Student: The target is a PPM-type phosphatase domain-containing protein from Flavobacteriales: MKSKVISHIGKRETNQDRILAKKIDTDSYLYLVADVMGGYDNGDIAAEMVIDSLTTFLSNSSEFNENVIQKVINKANLSLRQYQEQHQSKLGSTLGGILISGKTAKTFWVGDVKILHYSNGKLCFESKAHNLSNELSETENSNDSINLSKYNHIVTRSIQGDVKKSVPSYQKLNLNKGDKLFIYSDGLHNIIDPQTLQFLLNKGDSTDSLIATINQRLQKEASDNASLILVEDFD

The starting design is a 72-residue minibinder: GSRYAVVDVDLGDDGSAAFVVNFPVSADDDELYDIVLATLRVLGLSGDNEETRAYRRQLLRRLIEARDRQRQ

Backbone model:
């Protein structure tokens, strides 16, 4: 198993995205992407605190299930709340995570970090972002929604000190040989879509060539910080 | 940068309607009103009565204030 990383500043003065790719014990690997949320103070501090809290907790865990993921998100919220109270500031971050143990990937997210799973050259899982568009579609029948896409940019969950606003989504995935996992920040949403990624994976070129193609698009088009982790070469 | 504003929505005494609304500061007042209506619809507060009209006015004011503060 190996991973490939993109970290691109875009047209910003600093890169405030945070990523982690780490082997946390003999048989377990952790991949995290945290994206700075606009409208909060000191967004890069929030992303860094979230990554550090999750990494520390999960590196010391003997078990990895949905309950453990919820506990670590709750702990990250507590840390941010304590910081906000001490410094009189509001912090917030989105998060996506993949924890791989054996042939199982346990995926989780809060906000709009994207997770994709490709098997046999086809997309078989795409994380459903926590945005107003998706929240509205879950509470409406399909016939009432004329232009939900205009709400795609309105994030509705974040890690920001209140556990009720940070409920993670969780999906367990079974991994096969040749599968690909992607996890990436919203800076890539307008640069490359899941269909284009599927096409590039099926071209027969190496994943190094795929990464080069994404980097070329980012160089020409990226306006915001963009972070991506590709995980491949499963048993 | 921070081209977004954020409002925390807490409706209901039991916290059953806890929601973040993170929206672009480029949104004009009509767009903010649309976001308010969509948010209240998700929260099951889309009826036409005095209580829901009060929620619309209150939430719209909060979004406008957050946007304008962030624009400075």
């Amino acid at each position: 198993m190996k991973s490939k990383v993109i970290s691109h500043i875009g047209k910003r003065e600093t890169n405030q995205d945070r990523i982690l790719a780490k082997k946390i014990d003999t048989d377990s690997y952790l991949y995290l992407v945290a994206d700075v949320m606009g409208g909060y103070d000191n967004g890069d501090i929030a992303a860094e605190m979230v990554i550090d809290s999750l990494t520390t907790f999960l590196s010391n865990s003997s078990e990895f299930n949905e309950n453990v993921i919820q506990k670590v998100i709750n702990k990250a919220n507590l840390s941010l709340r304590q910081y906000q109270e001490q410094h009189q500031s509001k912090l917030g971050s989105t998060l996506g995570g993949i924890l791989i143990s054996g042939k199982t990937a346990k995926t989780f997210w809060v906000g709009d970090v994207k997770i994709l799973h490709y098997s046999n050259g086809k997309l078989c899982f795409e994380s459903k972002a926590h945005n107003l568009s998706n929240e509205l579609s879950e509470t409406e029948n399909s016939n009432d929604s004329i232009n939900l896409s205009k709400y795609n940019h309105i994030v509705t969950r974040s890690i920001q000190g209140d556990v009720k606003k940070s409920v993670p989504s969780y999906q367990k995935l079974n991994l096969n040989k040749g599968d690909k996992l992607f996890i990436y920040s919203d800076g890539l949403h307008n640069i490359i879509d899941p269909q284009t990624l599927q096409f590039l994976l099926n071209k027969g070129d190496s994943t190094d060539s795929l990464i080069a193609t994404i980097n070329q698009r980012l160089q020409k088009e990226a306006s915001d910080n963009a972070s991506l982790i590709l995980v491949e070469d499963f048993d | 940068g921070s081209r977004y504003a954020v409002v925390d929505v807490d409706l209901g005494d039991d916290g059953s309607a806890a929601f973040v609304v993170n929206f672009p500061v480029s949104a004009d007042d009509d767009e903010l009103y649309d976001i308010v209506l969509a948010t209240l619809r998700v929260l099951g507060l889309s009826g036409d009565n005095e209580e829901t009209r009060a929620y619309r006015r209150q939430l719209l004011r909060r979004l406008i204030e957050a946007r304008d503060r962030q624009r400075q």

Where do they meet?

Tutor: The binder's first strand runs along the target's Gly38 to Tyr40 loop and reaches Lys90 and Lys165. Its second strand pairs with the backbone of target Val155 and Thr156, and its first helix rests against target Leu132, Leu136 and Tyr151. All structures and binding effects here are predictions, so experiments might show otherwise.

Student: Call the best design so far the template. Does Val42Asp improve its binding?

Tutor: No, predicted binding is far worse. Binder Val42, on the first helix, sits against target Glu135 and Leu136. The aspartate design has no reliable pose, but a negative charge probably fits poorly between a glutamate and a leucine.

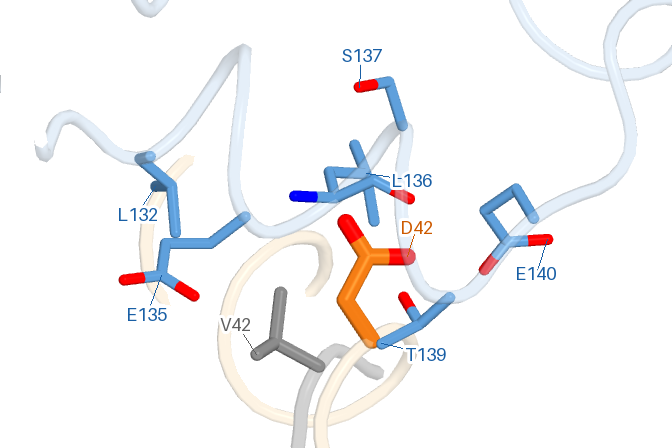
Val42Asp laid onto the template's pose near target Glu135 and Leu136, with the old side chain gray, the new one orange and target residues blue. In every panel, a dashed line is a polar contact in that particular model; the text goes by what most predictions agree on, which may be fewer bonds.

Student: Does Tyr4Ser + Ala5Glu + Ala27Ser make the binder stick better?

Tutor: No, it is predicted to bind worse. On the binder's first strand, Tyr4 rests on target Gly38 and shares a backbone hydrogen bond with Gly39, whereas serine only grazes Gly38. Binder Glu5 just brushes target Lys90, and loop position 27 makes no lasting contact either way. The strand may loosen, but no single mutation can be blamed.

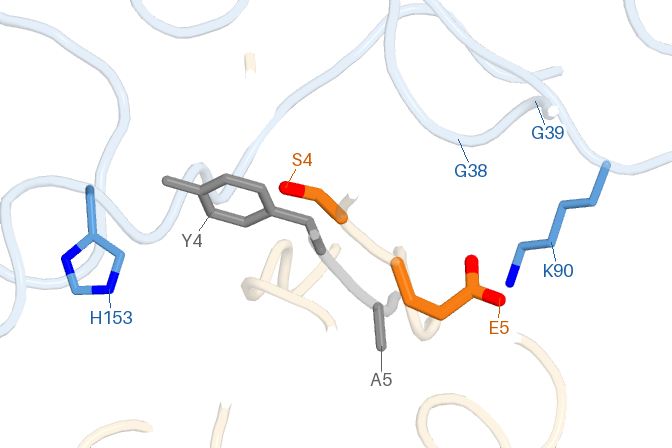
Tyr4Ser and Ala5Glu near target Gly38, Gly39 and Lys90.

Student: Would dropping Val20Arg mean missing a better binder?

Tutor: No, modelled binding declines sharply. Binder Val20, on the second strand, pairs with the backbone of target Thr156 and nestles against Thr156 and Lys165. Arginine yields no dependable pose, and may be too long and too positive for this spot.

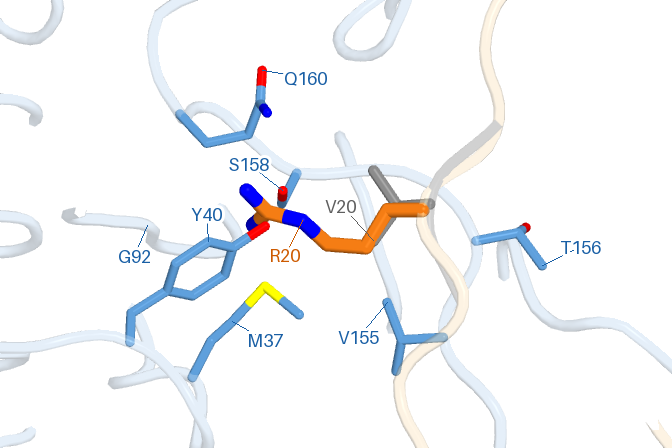
Val20Arg laid onto the template's pose near target Met37, Val155 and Thr156.

Student: How would you characterise Val6Thr?

Tutor: Favourable: predicted binding improves, and this becomes the template. Binder Val6, on the first strand, lies against target Gly39 and Tyr40. Threonine keeps the Tyr40 contact and hydrogen-bonds to the target's Gly38 backbone. A similar shape with an added hydroxyl seems to suit this loop.

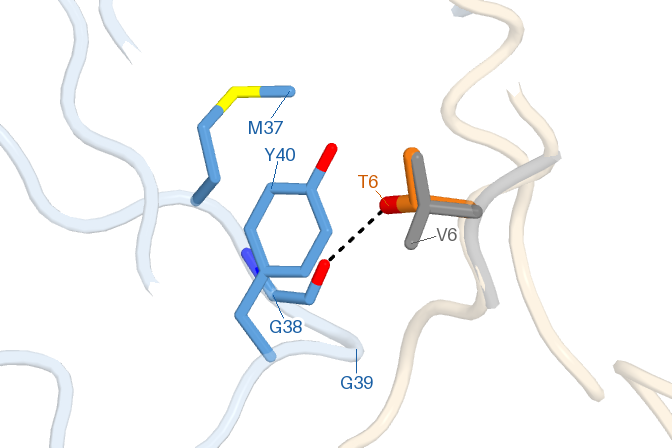
Val6Thr beside target Gly38, Gly39 and Tyr40.

Student: Does Ala18Ser leave the target bound more firmly?

Tutor: Yes, more firmly in the prediction, so it is carried forward. Binder Ala18, on the second strand, simply touches target Lys165. Serine hydrogen-bonds to that lysine and contacts target Lys164, which plausibly explains the gain.

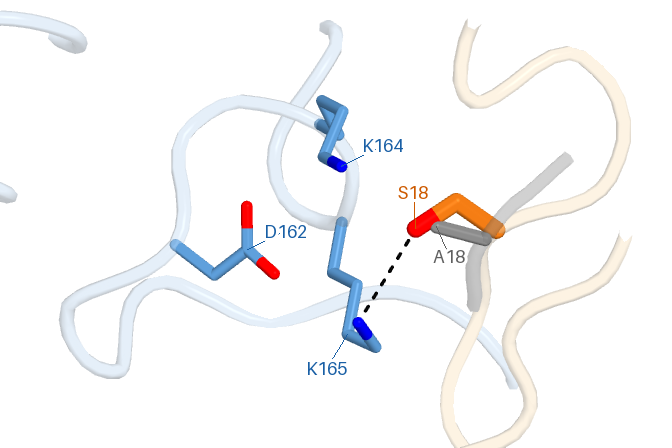
Ala18Ser beside target Lys164 and Lys165.

Student: Does Ser18Tyr cost us anything?

Tutor: Yes, predicted binding falls. Tyrosine still meets target Lys164 but loses the hydrogen bond to Lys165, perhaps because its hydroxyl sits much farther from the strand.

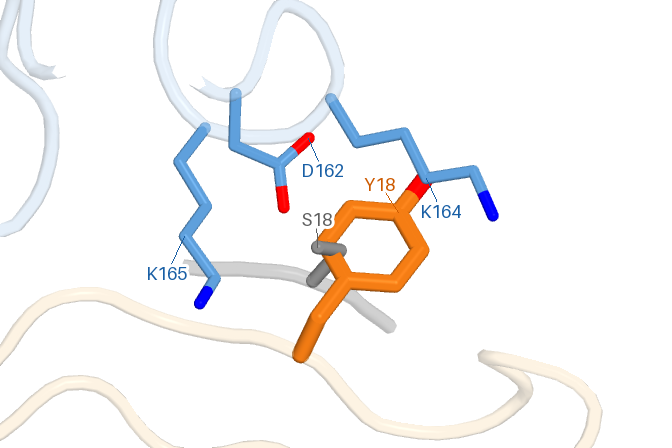
Ser18Tyr beside target Lys164 and Lys165.

Student: Does Ser18Lys improve binding?

Tutor: No, it is expected to make binding worse. The new lysine lies against target Lys164 and Lys165 without serine's hydrogen bond, and a third positive charge is probably unwelcome there.

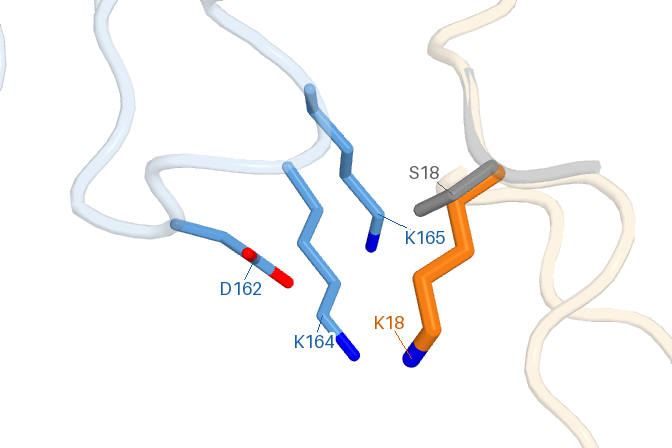
Ser18Lys near target Asp162, Lys164 and Lys165.

Student: Does Arg3Asn + Ala38Met + Val42His make the binder stick better?

Tutor: No, computed binding is much worse. Binder loop position 3 loses its contact with target Arg12. On the helix, methionine keeps alanine's contacts with target Leu132, Leu136 and Tyr151 and adds Ile146, while histidine hydrogen-bonds to the target's Glu135 backbone but leaves Leu136. Binder Ser18 also loses its hydrogen bond. Extra bulk may unseat the helix, though these mutations are not separated.

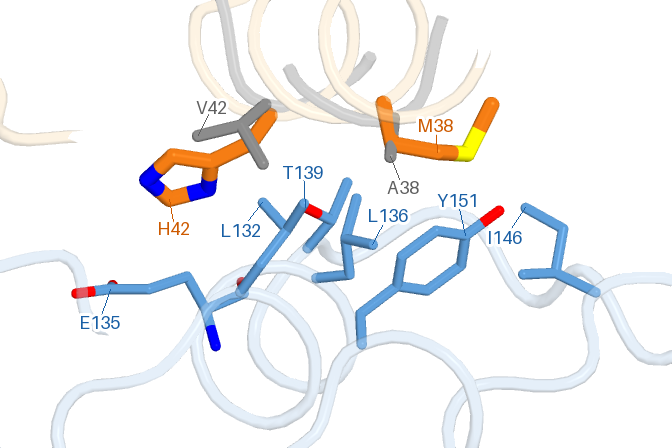
Ala38Met and Val42His near target Leu132, Glu135, Leu136 and Tyr151.

Student: If I set Ser18Thr aside, do I miss a better binder?

Tutor: No, predicted binding declines. Threonine keeps the contact with target Lys164 but not the hydrogen bond to Lys165. Its extra methyl may turn the hydroxyl away.

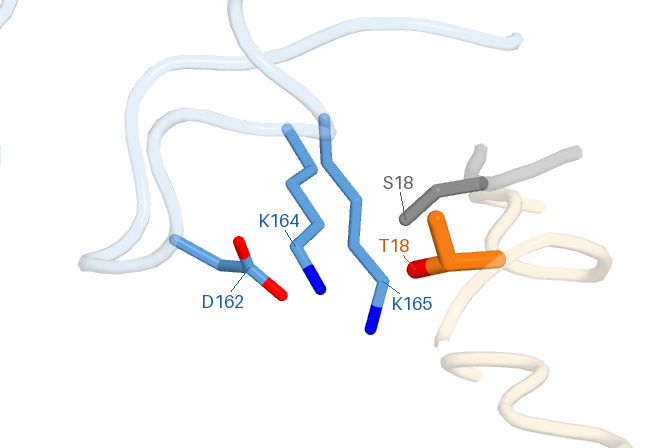
Ser18Thr beside target Lys164 and Lys165.

Student: What is the effect of Phe19Tyr?

Tutor: Strongly unfavourable for modelled binding. Binder Phe19, on the second strand, rests on target Thr156. Tyrosine keeps that contact and adds a hydrogen bond to target Glu135, but binder Ser18 loses its bond to target Lys165, and binder Arg41 its salt bridge to target Glu140. Accommodating the hydroxyl may cost more than it returns.

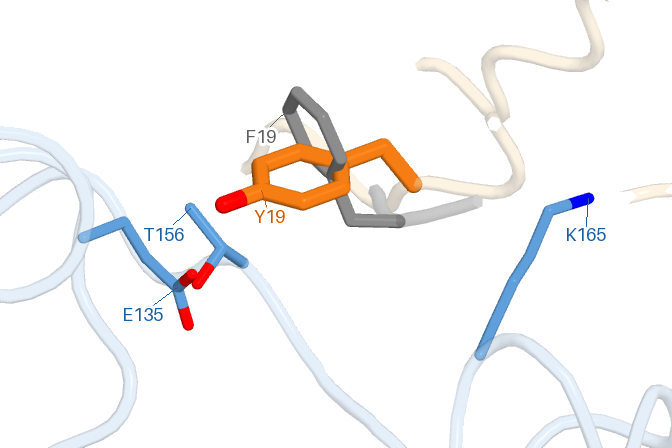
Phe19Tyr near target Glu135 and Thr156.

Student: Does Pro24Val hold the target more firmly than the template does?

Tutor: No, far less firmly, by prediction. Binder Pro24, on the second strand, sits against target His153, which valine hardly reaches. That small change does not readily explain so large a loss, though proline's rigid ring may also help shape the strand.

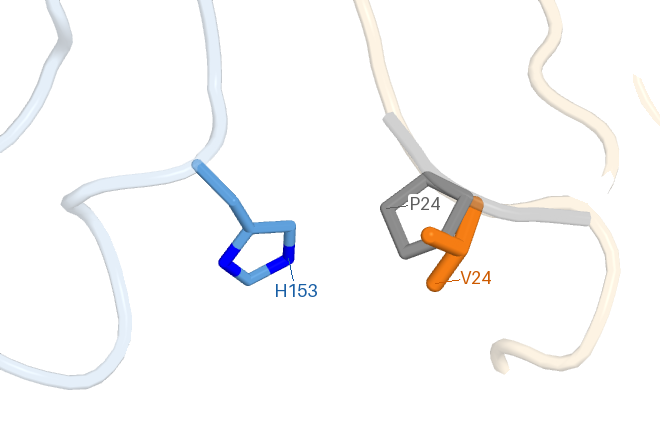
Pro24Val beside target His153.

Student: Does Asp34Pro cost any binding?

Tutor: Yes, the predicted loss is large. Binder Asp34, on the first helix, forms a salt bridge with target Lys150, which proline trades for contact with Tyr151. The missing charge pair is a likely cause, and proline may also strain the helix.

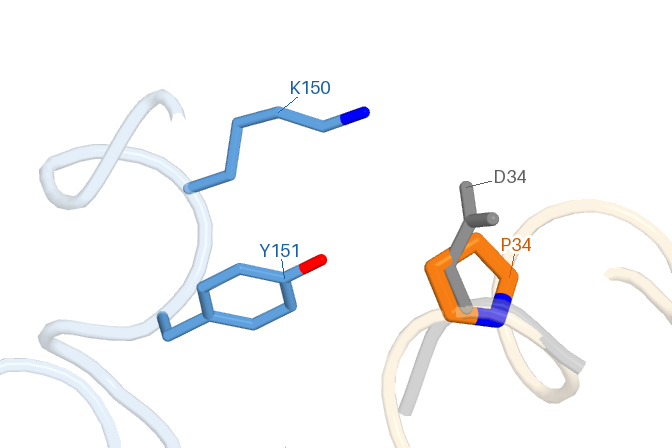
Asp34Pro beside target Lys150 and Tyr151.

Student: Does Val9Arg + Asn22Met + Arg41Trp improve binding?

Tutor: No, computed binding is far worse. Binder position 9, on the first strand, only skims target Lys165 either way. On the second strand, Met22 keeps asparagine's contacts with target Met37 and Val155 but lacks its hydrogen bond to Gly38. On the helix, Trp41 touches target Leu136 and Asn141, giving up arginine's salt bridges to Glu140 and Asp144. Lost polar contacts may matter, but each mutation's share is unknown.

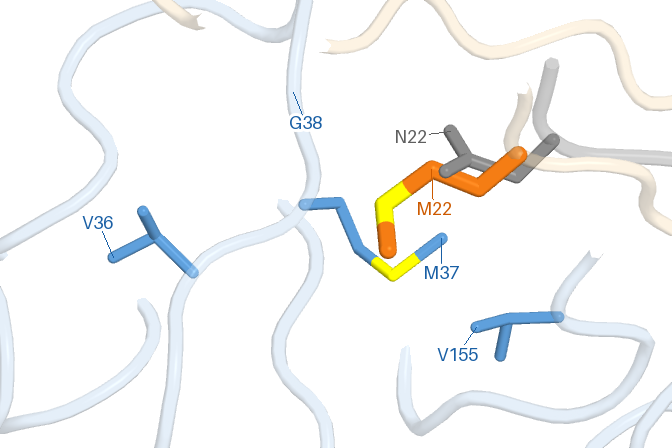
Asn22Met near target Met37, Gly38 and Val155.

Student: Does Phe19Met make the binder stick better?

Tutor: Yes, it is predicted to improve binding and becomes the template. Methionine rests on target Thr156 just as phenylalanine does, and binder Ser18 even loses its hydrogen bond to target Lys165. The contacts don't explain the gain, though a slimmer side chain may fit more easily.

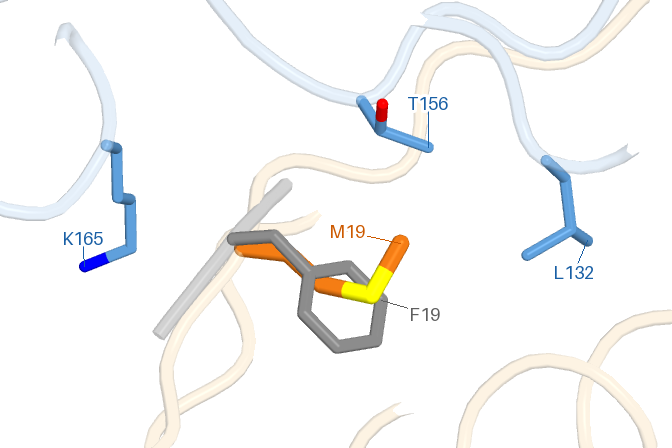
Phe19Met near target Leu132, Thr156 and Lys165.

Student: Would leaving out Asp8Trp mean missing a better binder?

Tutor: No, expected binding declines. Binder Asp8, on the first strand, forms a salt bridge with target Lys90 and hydrogen bonds with Tyr40 and Gln160. Tryptophan touches all three but keeps only the bond to Tyr40. Broader contact apparently cannot replace the matched charge.

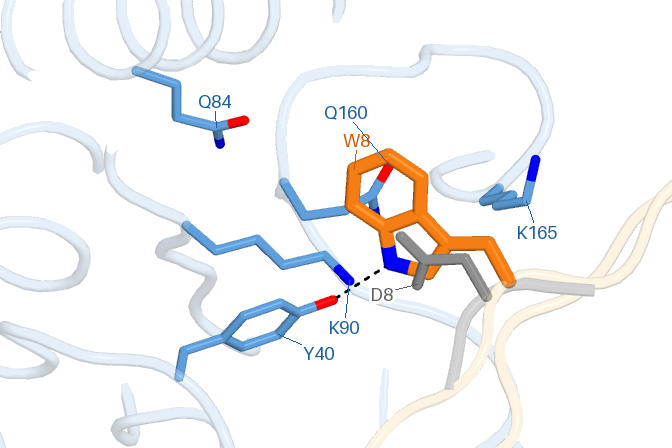
Asp8Trp among target Tyr40, Lys90, Gln160 and Lys165.

Student: How would you characterise Tyr4Thr + Met19Ser + Ile35Val?

Tutor: Favourable: modelled binding improves, and all three enter the template. Binder Thr4 hydrogen-bonds to the target's Gly38 backbone, replacing tyrosine's backbone bond to Gly39. Binder Ser19 makes only glancing contact with target Thr156 and Lys165, while Val35, on the helix, keeps isoleucine's contacts with target Tyr151 and Ile154. Target Gly38 also gains a backbone bond with binder Thr6 and loses its bond with binder Asn22. Smaller side chains may let the binder settle better, but none earns the credit alone.

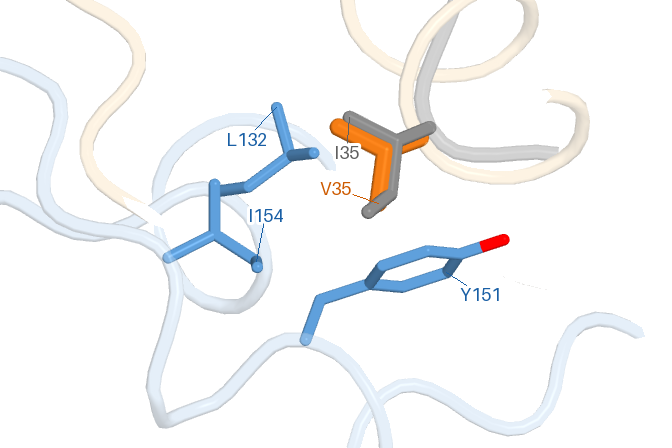
Ile35Val near target Tyr151 and Ile154.

Student: Does Gln70Ala leave the target bound more firmly?

Tutor: No, about as firmly in the prediction, so the template stays. Binder Gln70, on the second helix, touches target Gly39. Alanine loses that contact, while binder Thr4 gains a backbone bond to the same glycine. The glutamine seems dispensable.

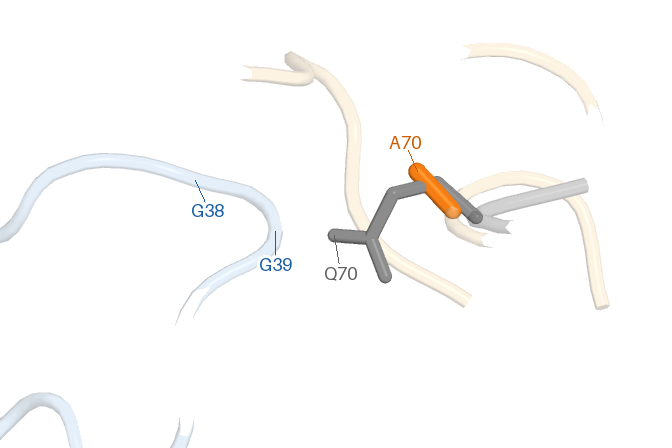
Gln70Ala near target Gly38 and Gly39.

Student: Does Asp34Trp cost us anything?

Tutor: Yes, a great deal of predicted binding. Like proline, tryptophan exchanges the salt bridge to target Lys150 for contact with Tyr151. When such different replacements fare alike, the lost charge is the likeliest explanation.

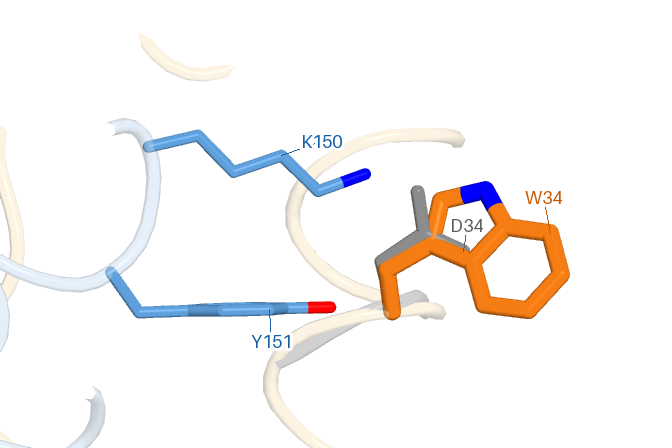
Asp34Trp beside target Lys150 and Tyr151.

Student: Which design is best overall?

Tutor: The one carrying Tyr4Thr + Val6Thr + Ala18Ser + Phe19Ser + Ile35Val. It is predicted to bind far better than the start, with a confidently modelled interface: GSRTATVDVDLGDDGSASSVVNFPVSADDDELYDVVLATLRVLGLSGDNEETRAYRRQLLRRLIEARDRQRQ

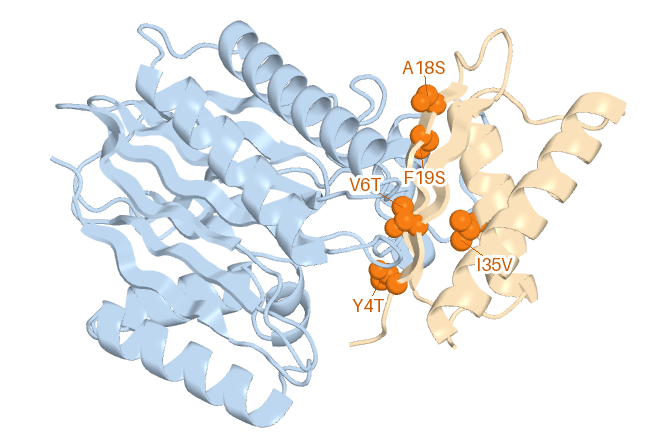
The final complex, with the target pale blue, the binder pale orange and side chains that differ from the start as orange spheres.

Student: So what does this target want from a binder?

Tutor: The predictions favor strands that bond to the target's backbone: binder Thr4 and Thr6 with target Gly38, and binder Val20 and Asn22 with target Thr156 and Val155. They favor aspartates at binder positions 8 and 34, facing target Lys90 and Lys150, along with serine at binder position 18 and proline at 24. At 19, methionine outdoes both aromatics tried, and serine works in combination. On the binder's helix, compact nonpolar residues at 35, 38 and 42 cover the target's hydrophobic patch, though the evidence for 35 and 38, as for 4, comes only from combined mutations.

They disfavor charge at binder positions 20 and 42, anything larger than serine at 18, tyrosine at 19, and giving up a salt bridge for bulk.